# Exploring an antibody interface with a barstar domain protein

The starting design is an antibody Fv set against a barstar (barnase inhibitor) domain-containing protein from Spirochaetota. Its heavy chain (HC) makes most of the contacts, with the light chain (LC) at the margin. All structures here are models, and each statement about binding is a prediction drawn from a modeled interface, not a measurement.

Target sequence: MGIDIHIEDENGVTLQIIYSDIRNLFSEVVNKLNTNEFWKCIDPYGDTIFNHLQFPTVVAEINKIELSFIDEIHKREINEIKKLINDINITNHLYLCFVGE

Starting design: VH: QVQLLESGGKLVKPGGSLRLSCAASGFRSSKYDLIWIRQAPGKGLEWISYINKKGSNIIYADSLMGRFTISRDNAKNSLYLQMNSLRTEDTAVYYCARPRITYRLGKVYFPGIEHWGQGTLVTVSS VL: DIVMTQSPLSLPVTPGEPASISCRSSQSLVDEEGDTYLEWYLQKPGQSPQLLIYLASNRFSGVPDRFSGSGSGTDFTLKISRVEAEDAGVYYCMQSIQALLTFGGGTKVEIK

Modelled complex:
């Protein structure tokens, strides 16, 4: 079950993909945090879309993912994703999408 | 897991036509751009065509001279390559692939091809 | 348009020894932001290619840390610190600065 993060414009053009589908990182997060109010809303089999006003919440939730919660294989991947997501400048024309299987 | 499986490669006479298919699984193809790459026997890799996730932006290598058409059917999770006016130099293993993408300064980049199919052999011979 | 030249064409290596593969581009692969658009692939005998390194120096997920990429501008190197039997195959560099992707001619690594 692979989940990637896509950054898209208003026309659905993909501007960036934060890849996690090879290592199943976000699938593990969704599964392990299935009672968490944010993560339980992420659809592992569809799209879950956030607008620019919601982006700070998404960033905060990703930054909250504890390294002790993450398998050793995924620790480098999550650190890279945290860096990438914190550097993204989301304007009112951009959307963040968790893209499930 | 992400998988790409090509089919349709066979022996064809020069001047003939052939349609290759690529079945995607483990991801929704409608969310990703896809490419075709070929490799002549004993030779290196050659990118030949690109199609974006919506099918609205298509690029071909100049060497194809308008003889090939890339297409996709996202409802079937599939990618296609229609090859016409085949020549002996088109003999190759044909791979479908899913590249990484990034968009910067109004330009699309493909920094790495992370998923490749197994390939399908097309032989063009008399 | 961008020509990628690899050397050597063939590289016999004793297991446990280091290996170094060179790739040269006819044009700079650095964009205005400073990113370098060069990738490395390994094609093992009878298999499709697999991504090893992207953007010159980043190891792809699951690639052992004995593989490292370096270089800038037009000159690039892939290093394998200690070659293992499973590393045999043909290595390709690829430029991704242009949409018309081009590959090097390949370097065949053979285990002696």
């Amino acid at each position: 079950m692979g989940i990637d993060i896509h950054i898209e414009d208003e026309n659905g053009v993909t501007l960036q993909i934060i890849y996690s589908d090879i290592r199943n990182l976000f699938s593990e997060v969704v599964n392990k945090l299935n009672t968490n109010e944010f993560w339980k809303c992420i659809d592992p089999y569809g799209d879950t879309i956030f607008n620019h006003l919601q982006f700070p919440t998404v960033v905060a939730e990703i930054n909250k993912i504890e390294l002790s919660f993450i398998d050793e294989i995924h620790k480098r991947e999550i650190n890279e994703i945290k860096k990438l997501i914190n550097d993204i400048n989301i304007t009112n024309h951009l959307y963040l999408c968790f893209v499930g299987e | 897991q992400v998988q790409l499986l090509e089919s349709g490669g066979k022996l064809v006479k020069p001047g003939g036509s052939l349609r290759l298919s690529c079945a995607a699984s483990g991801f929704r193809s409608s969310k990703y751009d896809l490419i075709w790459i070929r490799q002549a026997p004993g030779k290196g890799l050659e990118w030949i065509s690109y199609i974006n996730k919506k099918g609205s932006n298509i690029i071909y290598a100049d060497s194809l001279m308008g003889r090939f058409t890339i297409s996709r059917d996202n409802a079937k999770n599939s990618l296609y390559l229609q090859m016409n006016s085949l020549r002996t130099e088109d003999t190759a293993v044909y791979y479908c692939a899913r590249p990484r993408i990034t968009y910067r300064l109004g330009k699309v980049y493909f920094p790495g091809i992370e998923h490749w199919g197994q390939g399908t052999l097309v032989t063009v011979s008399s | 348009d961008i020509v990628m030249t690899q050397s050597p064409l063939s590289l016999p290596v004793t297991p446990g020894e280091p290996a170094s593969i060179s790739c040269r581009s006819s044009q700079s692969l650095v964009d205005e932001e400073g990113d370098t658009y060069l990738e490395w692939y390994l094609q093992k005998p009878g298999q499709s290619p697999q991504l090893l390194i992207y953007l010159a120096s980043n190891r792809f997920s699951g690639v052992p840390d004995r593989f490292s990429g370096s270089g800038s501008g037009t000159d690039f190197t892939l290093k394998i610190s200690r070659v293992e039997a499973e590393d045999a195959g043909v290595y390709y560099c690829m430029q991704s600065i242009q949409a018309l992707l081009t590959f090097g001619g390949g370097t065949k690594v053979e285990i002696k």

Residues are numbered sequentially along each chain, without an antibody numbering scheme.

In CDR-H1, HC R28 and K31 form salt bridges with target D47, while HC Y32 hydrogen bonds to target D4 and rests against H6 and I17. CDR-H2 meets the target loop from N11 to T14, and CDR-H3 runs along the target strand from L15 to I17 and on toward D21. In CDR-L2, LC F60 and S61 touch target I22 and R23, respectively.

Each design is compared with the parent sequence, the best one found up to that point.

## HC F27K, R28H and H115Y

Together, HC F27K, R28H and H115Y are predicted to impair binding. In the parent sequence, HC R28 pairs with target D47, hydrogen bonds to the G100 backbone and lies against G46 and E101. HC F27 grazes target E101, and HC H115 touches target I22. The new design cannot be placed reliably on the target. Histidine is shorter than arginine and mostly neutral, so a lost salt bridge is plausible, but the three changes cannot be separated.

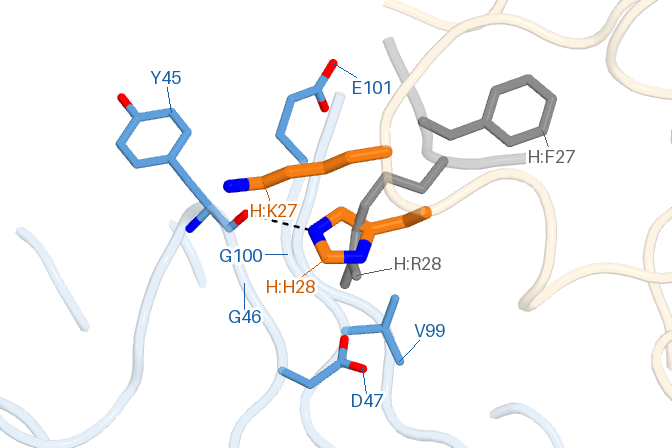
HC R28H and F27K near target G46, D47, G100 and E101, with old side chains in gray, new ones in orange and target residues in blue. Here and below, any dashes link polar atoms that lie close in one sampled model; the text follows the consensus of the predictions, so the two can differ.

## HC R28L

On its own, HC R28L is predicted to impair binding severely, and the model finds no convincing bound arrangement. Leucine offers neither a charge for target D47 nor a side-chain hydrogen bond for the G100 backbone. This acidic corner probably calls for the reach and positive charge of arginine.

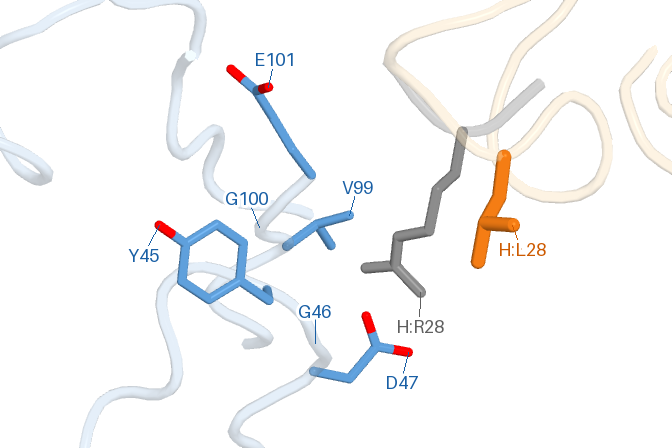
HC R28L beside target G46, D47, G100 and E101.

## HC K53N

The CDR-H2 change HC K53N is predicted to improve binding. Lysine forms a salt bridge with target E8 and hydrogen bonds to T14 and the G12 backbone. Asparagine gives up the salt bridge but keeps the other links, adds a bond to the T14 backbone and nestles against V13 and T14. A short amide that can both donate and accept hydrogen bonds seems well matched to this loop.

The antibody also shifts. The HC K31 backbone now bonds to target H6 and T14, and HC K54 trades its bond to target N11 for contact with G12, while LC F60 leaves target I22. The change is carried forward.

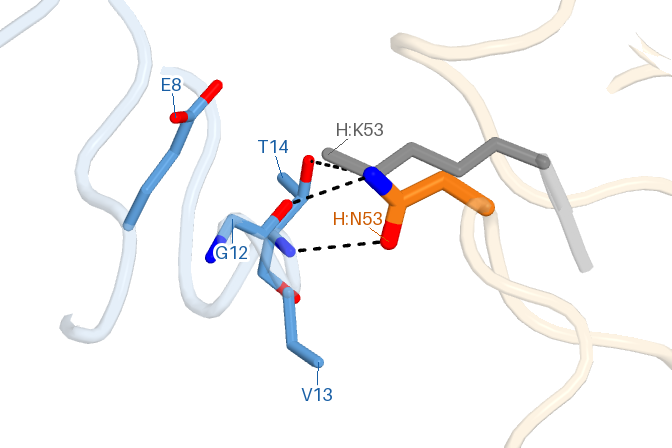
HC K53N with target E8, G12, V13 and T14.

## HC N53P

With HC N53P, the design is predicted to impair binding sharply. No dependable model of the complex emerges. Proline cannot supply the hydrogen bonds that asparagine makes to target G12 and T14, and its ring may also distort CDR-H2.

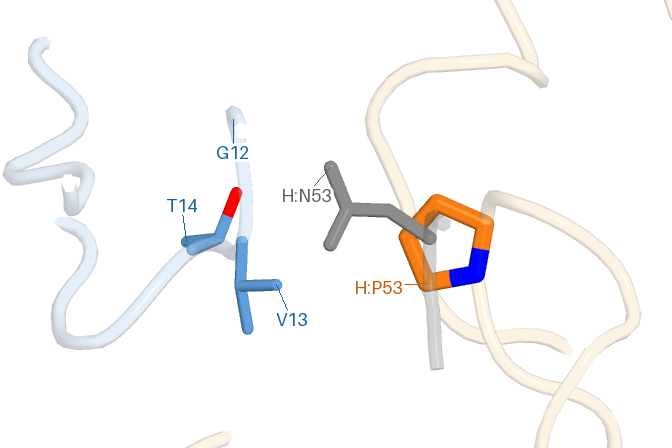
HC N53P beside target G12, V13 and T14.

## HC K31N and Y32K

Pairing HC K31N with Y32K is predicted to impair binding greatly. In the parent sequence, HC K31 forms salt bridges with target E8 and D47 and lies against V99, while the HC Y32 ring covers target H6 and I17. The design has no trustworthy placement. It removes the charge from one position and the ring from the next, and either loss could be responsible.

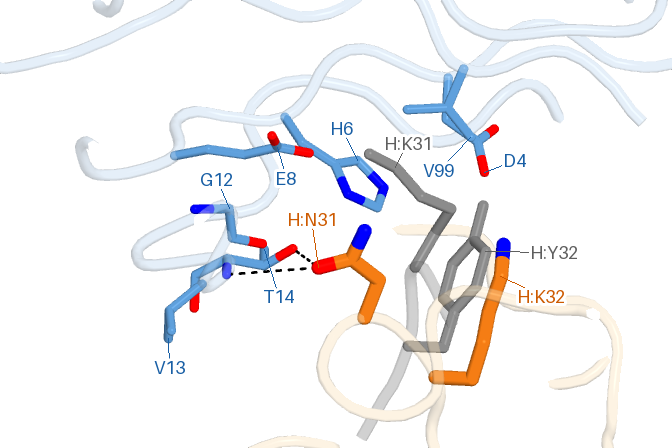
HC K31N and Y32K among target D4, H6, E8, T14 and V99.

## HC N53S, HC F110I and LC Y37F

The combination of HC N53S, HC F110I and LC Y37F is predicted to impair binding. Serine keeps a hydrogen bond to the target T14 backbone but loses asparagine's bond to G12 and its close fit against V13 and T14. The other two positions make no lasting target contact before or after. That points toward the serine, although indirect effects on loop shape remain possible.

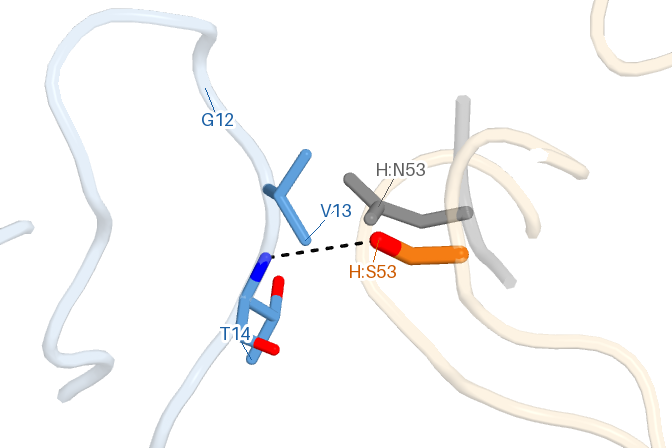
HC N53S next to target G12, V13 and T14.

## HC Y32S and S56G

Introducing HC Y32S and S56G is predicted to impair binding. Serine at HC 32 keeps none of tyrosine's contacts with target D4, H6 and I17, and glycine at HC 56 drops a faint contact with target V13. HC K31 now leans on target H6 but loses its backbone bond there, and HC R28 picks up target V99. The missing ring is the likelier cause, though it is not isolated here.

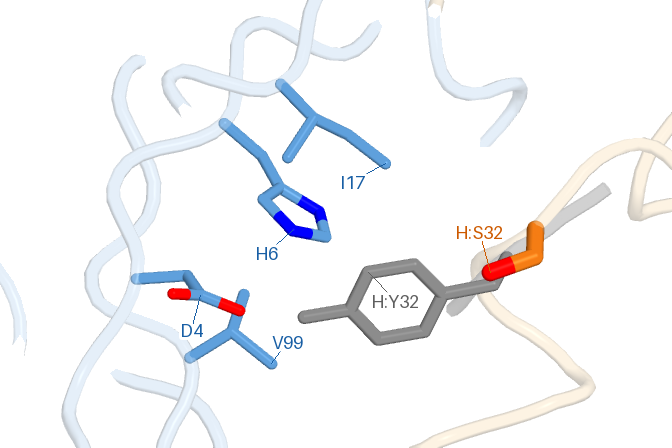
HC Y32S with target D4, H6, I17 and V99.

## HC N53G, HC Y103F and LC Y54F

Changing HC N53G, HC Y103F and LC Y54F at once is predicted to impair binding substantially, leaving the docking uncertain. Glycine removes the side chain that grips target G12 to T14. In CDR-H3, HC Y103 had rested on target L15 and bonded to it backbone to backbone, while the framework residue LC Y54 had no regular target contact. Both tyrosines lose only a hydroxyl, so the glycine is a reasonable suspect, but an unproven one.

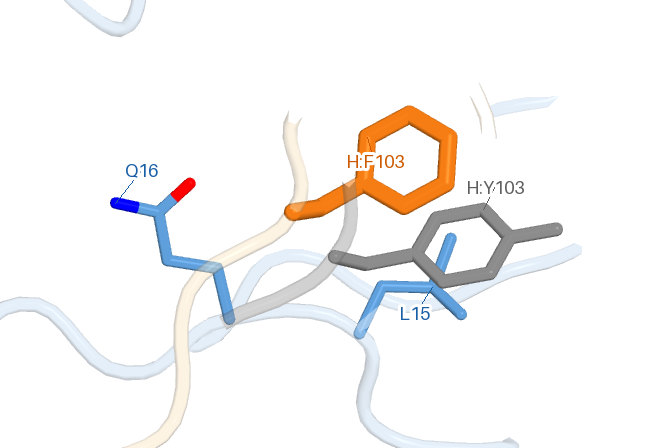
HC Y103F beside target L15 and Q16.

## HC K54N and T102E

A design with HC K54N and T102E is predicted to impair binding. Lysine at HC 54 lies along target G12 and V13, whereas the shorter asparagine only brushes N11 and V13. Glutamate at HC 102 loses threonine's light contact with target L15 and Q16, and neighboring HC I101 pulls away from target T14. The fit appears looser at both loops, and extra negative charge may be unwelcome near an acidic target.

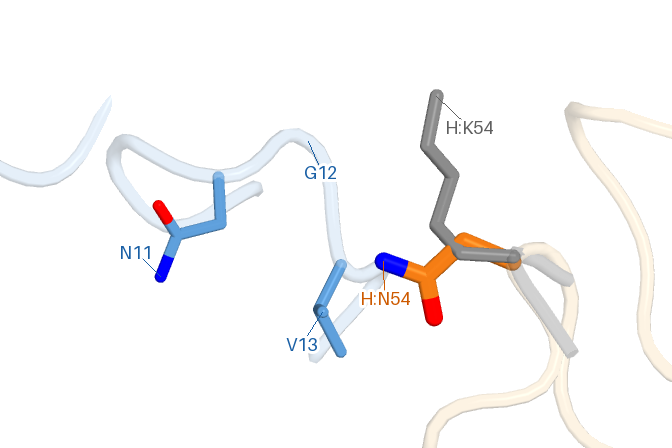
HC K54N near target N11, G12 and V13.

## HC R100K, HC Y103L and LC S61G

Taken together, HC R100K, HC Y103L and LC S61G are predicted to improve binding. Leucine at HC 103 stays against target L15, though without tyrosine's backbone bond to it. HC 100 loses its contact with target Y19, and LC 61 its marginal one with target D21. Leucine against leucine is a natural hydrophobic pairing, but the contacts do not explain the gain. All three changes join the parent sequence.

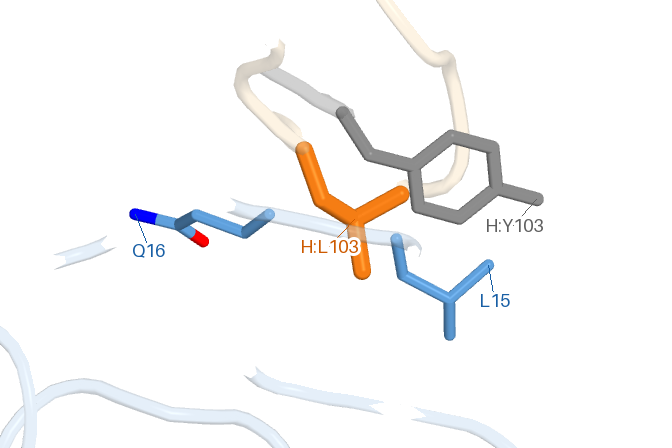
HC Y103L with target L15 and Q16.

## HC L103F

By itself, HC L103F is predicted to impair binding. Phenylalanine keeps the contact with target L15 and even restores the backbone hydrogen bond, so an added bond does not guarantee a better design. The position may suit a smaller, branched side chain better than a flat ring, which would also fit the earlier gain in the design where leucine replaces tyrosine.

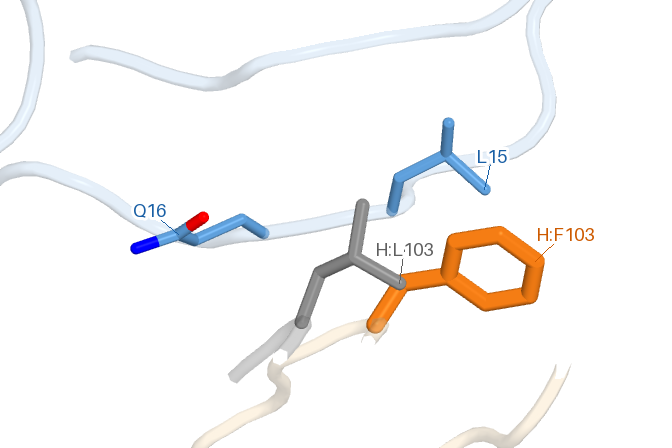
HC L103F alongside target L15 and Q16.

## HC Y32W and R98F

The pair HC Y32W and R98F is predicted to impair binding by a wide margin. Tryptophan still covers target H6 and I17 but loses tyrosine's hydrogen bond to D4. Phenylalanine at HC 98 removes a positive charge that sat loosely near target D4 and S20. Both new rings touch target M1, the antibody shifts, and HC I101 loses target Q16. Added bulk and the loss of polar partners for target D4 may both contribute.

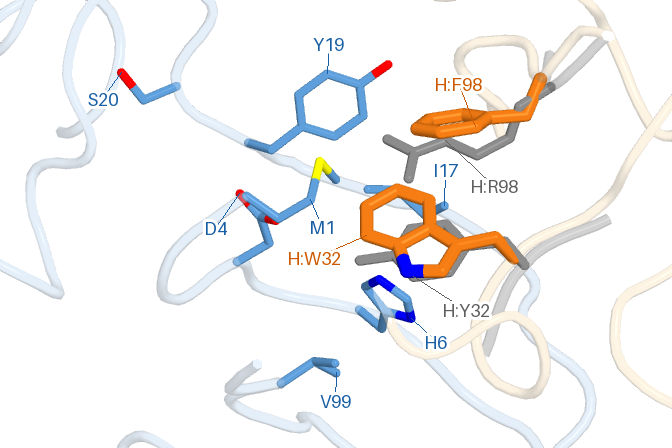
HC Y32W and R98F with target M1, D4, H6, I17 and S20.

## HC I101P and LC T36N

Combining HC I101P with LC T36N is predicted to improve binding. Proline lets go of target T14 but keeps isoleucine's contacts with L15, Q16 and I17, including the backbone hydrogen bond to I17. HC K100 also settles against target I17. Proline may hold CDR-H3 in a shape that suits this strand, although LC 36, which has no stable target contact in either form, could help indirectly. Both changes are kept.

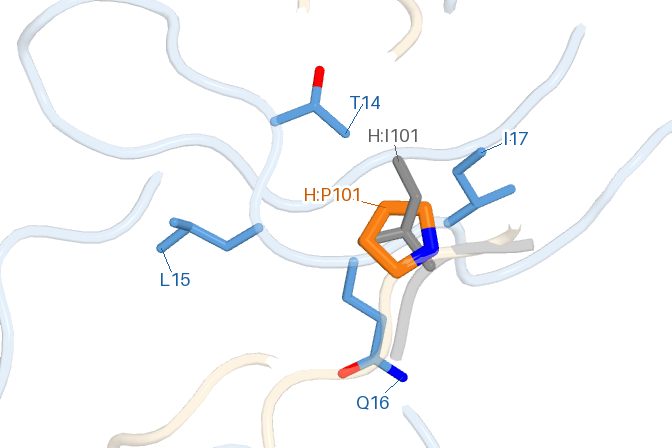
HC I101P along target T14, L15, Q16 and I17.

## HC Y32G

The single change HC Y32G is predicted to impair binding drastically. In the parent sequence, tyrosine hydrogen bonds to target D4 and H6 and lies across H6 and I17. With glycine, the model cannot settle on a credible complex. Along with the lysine, serine and tryptophan designs, this suggests that the site needs both a ring of the right size and its hydroxyl.

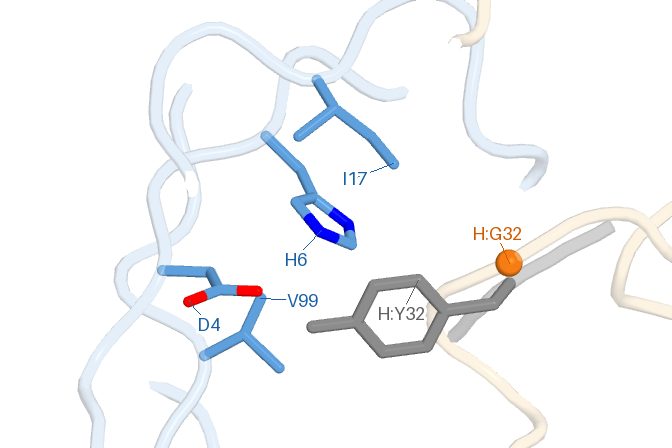
HC Y32G, laid onto the parent sequence's pose, with target D4, H6, I17 and V99.

## HC N53A

Substituting HC N53A is predicted to impair binding. Alanine retains none of asparagine's contacts with target G12, V13 and T14, and HC K31 loses its backbone bonds to target H6 and T14. New contacts from HC R98 to target D4, HC E114 to target S20 and HC H115 to target I22 do not compensate. Asparagine appears to help seat CDR-H1 as well as its own loop.

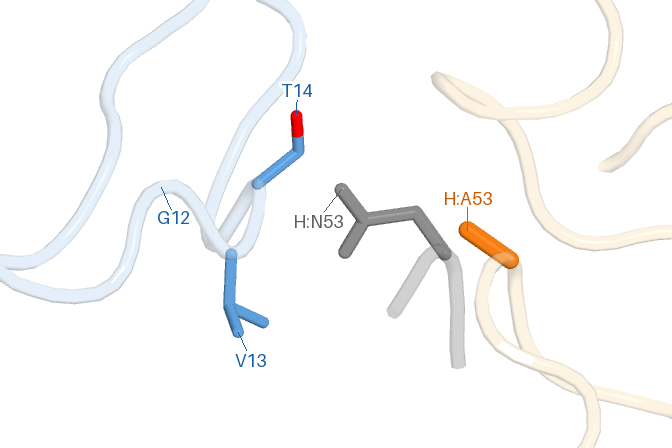
HC N53A facing target G12, V13 and T14.

## The final design

The best design overall carries HC K53N, R100K, I101P and Y103L with LC T36N and S61G. It is predicted to bind far better than the starting design, and its interface is modeled with confidence.

Final design: VH: QVQLLESGGKLVKPGGSLRLSCAASGFRSSKYDLIWIRQAPGKGLEWISYINNKGSNIIYADSLMGRFTISRDNAKNSLYLQMNSLRTEDTAVYYCARPKPTLRLGKVYFPGIEHWGQGTLVTVSS VL: DIVMTQSPLSLPVTPGEPASISCRSSQSLVDEEGDNYLEWYLQKPGQSPQLLIYLASNRFGGVPDRFSGSGSGTDFTLKISRVEAEDAGVYYCMQSIQALLTFGGGTKVEIK

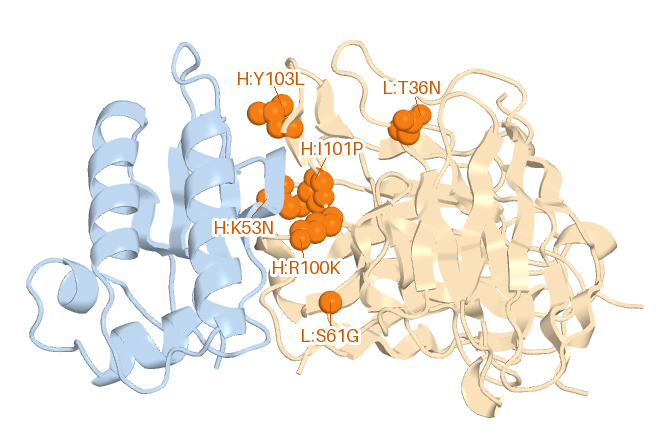
The final complex, with the target in pale blue, the antibody in pale orange and side chains that differ from the start as orange spheres.

## What this target wants

The predictions favor an interface carried by the heavy chain loops. In CDR-H1, they favor long, positive side chains at HC 28 and 31 for target D47 and E8, and tyrosine at HC 32 to cover target H6 and I17 while bonding to D4. In CDR-H2, they favor asparagine at HC 53 to hydrogen bond with target G12 and T14 and, less certainly, lysine at HC 54 lying along the same loop.

In CDR-H3, they favor compact hydrophobic residues along target L15 to I17: leucine at HC 103 and probably proline at HC 101, which preserves the backbone bond to I17. HC K100 and V108 complete that contact at target I17 and L15, respectively.

The predictions argue against removing the positive charges of CDR-H1, shrinking or enlarging HC Y32, replacing HC N53 with a residue that cannot reproduce its hydrogen bonds, and putting phenylalanine at HC 103.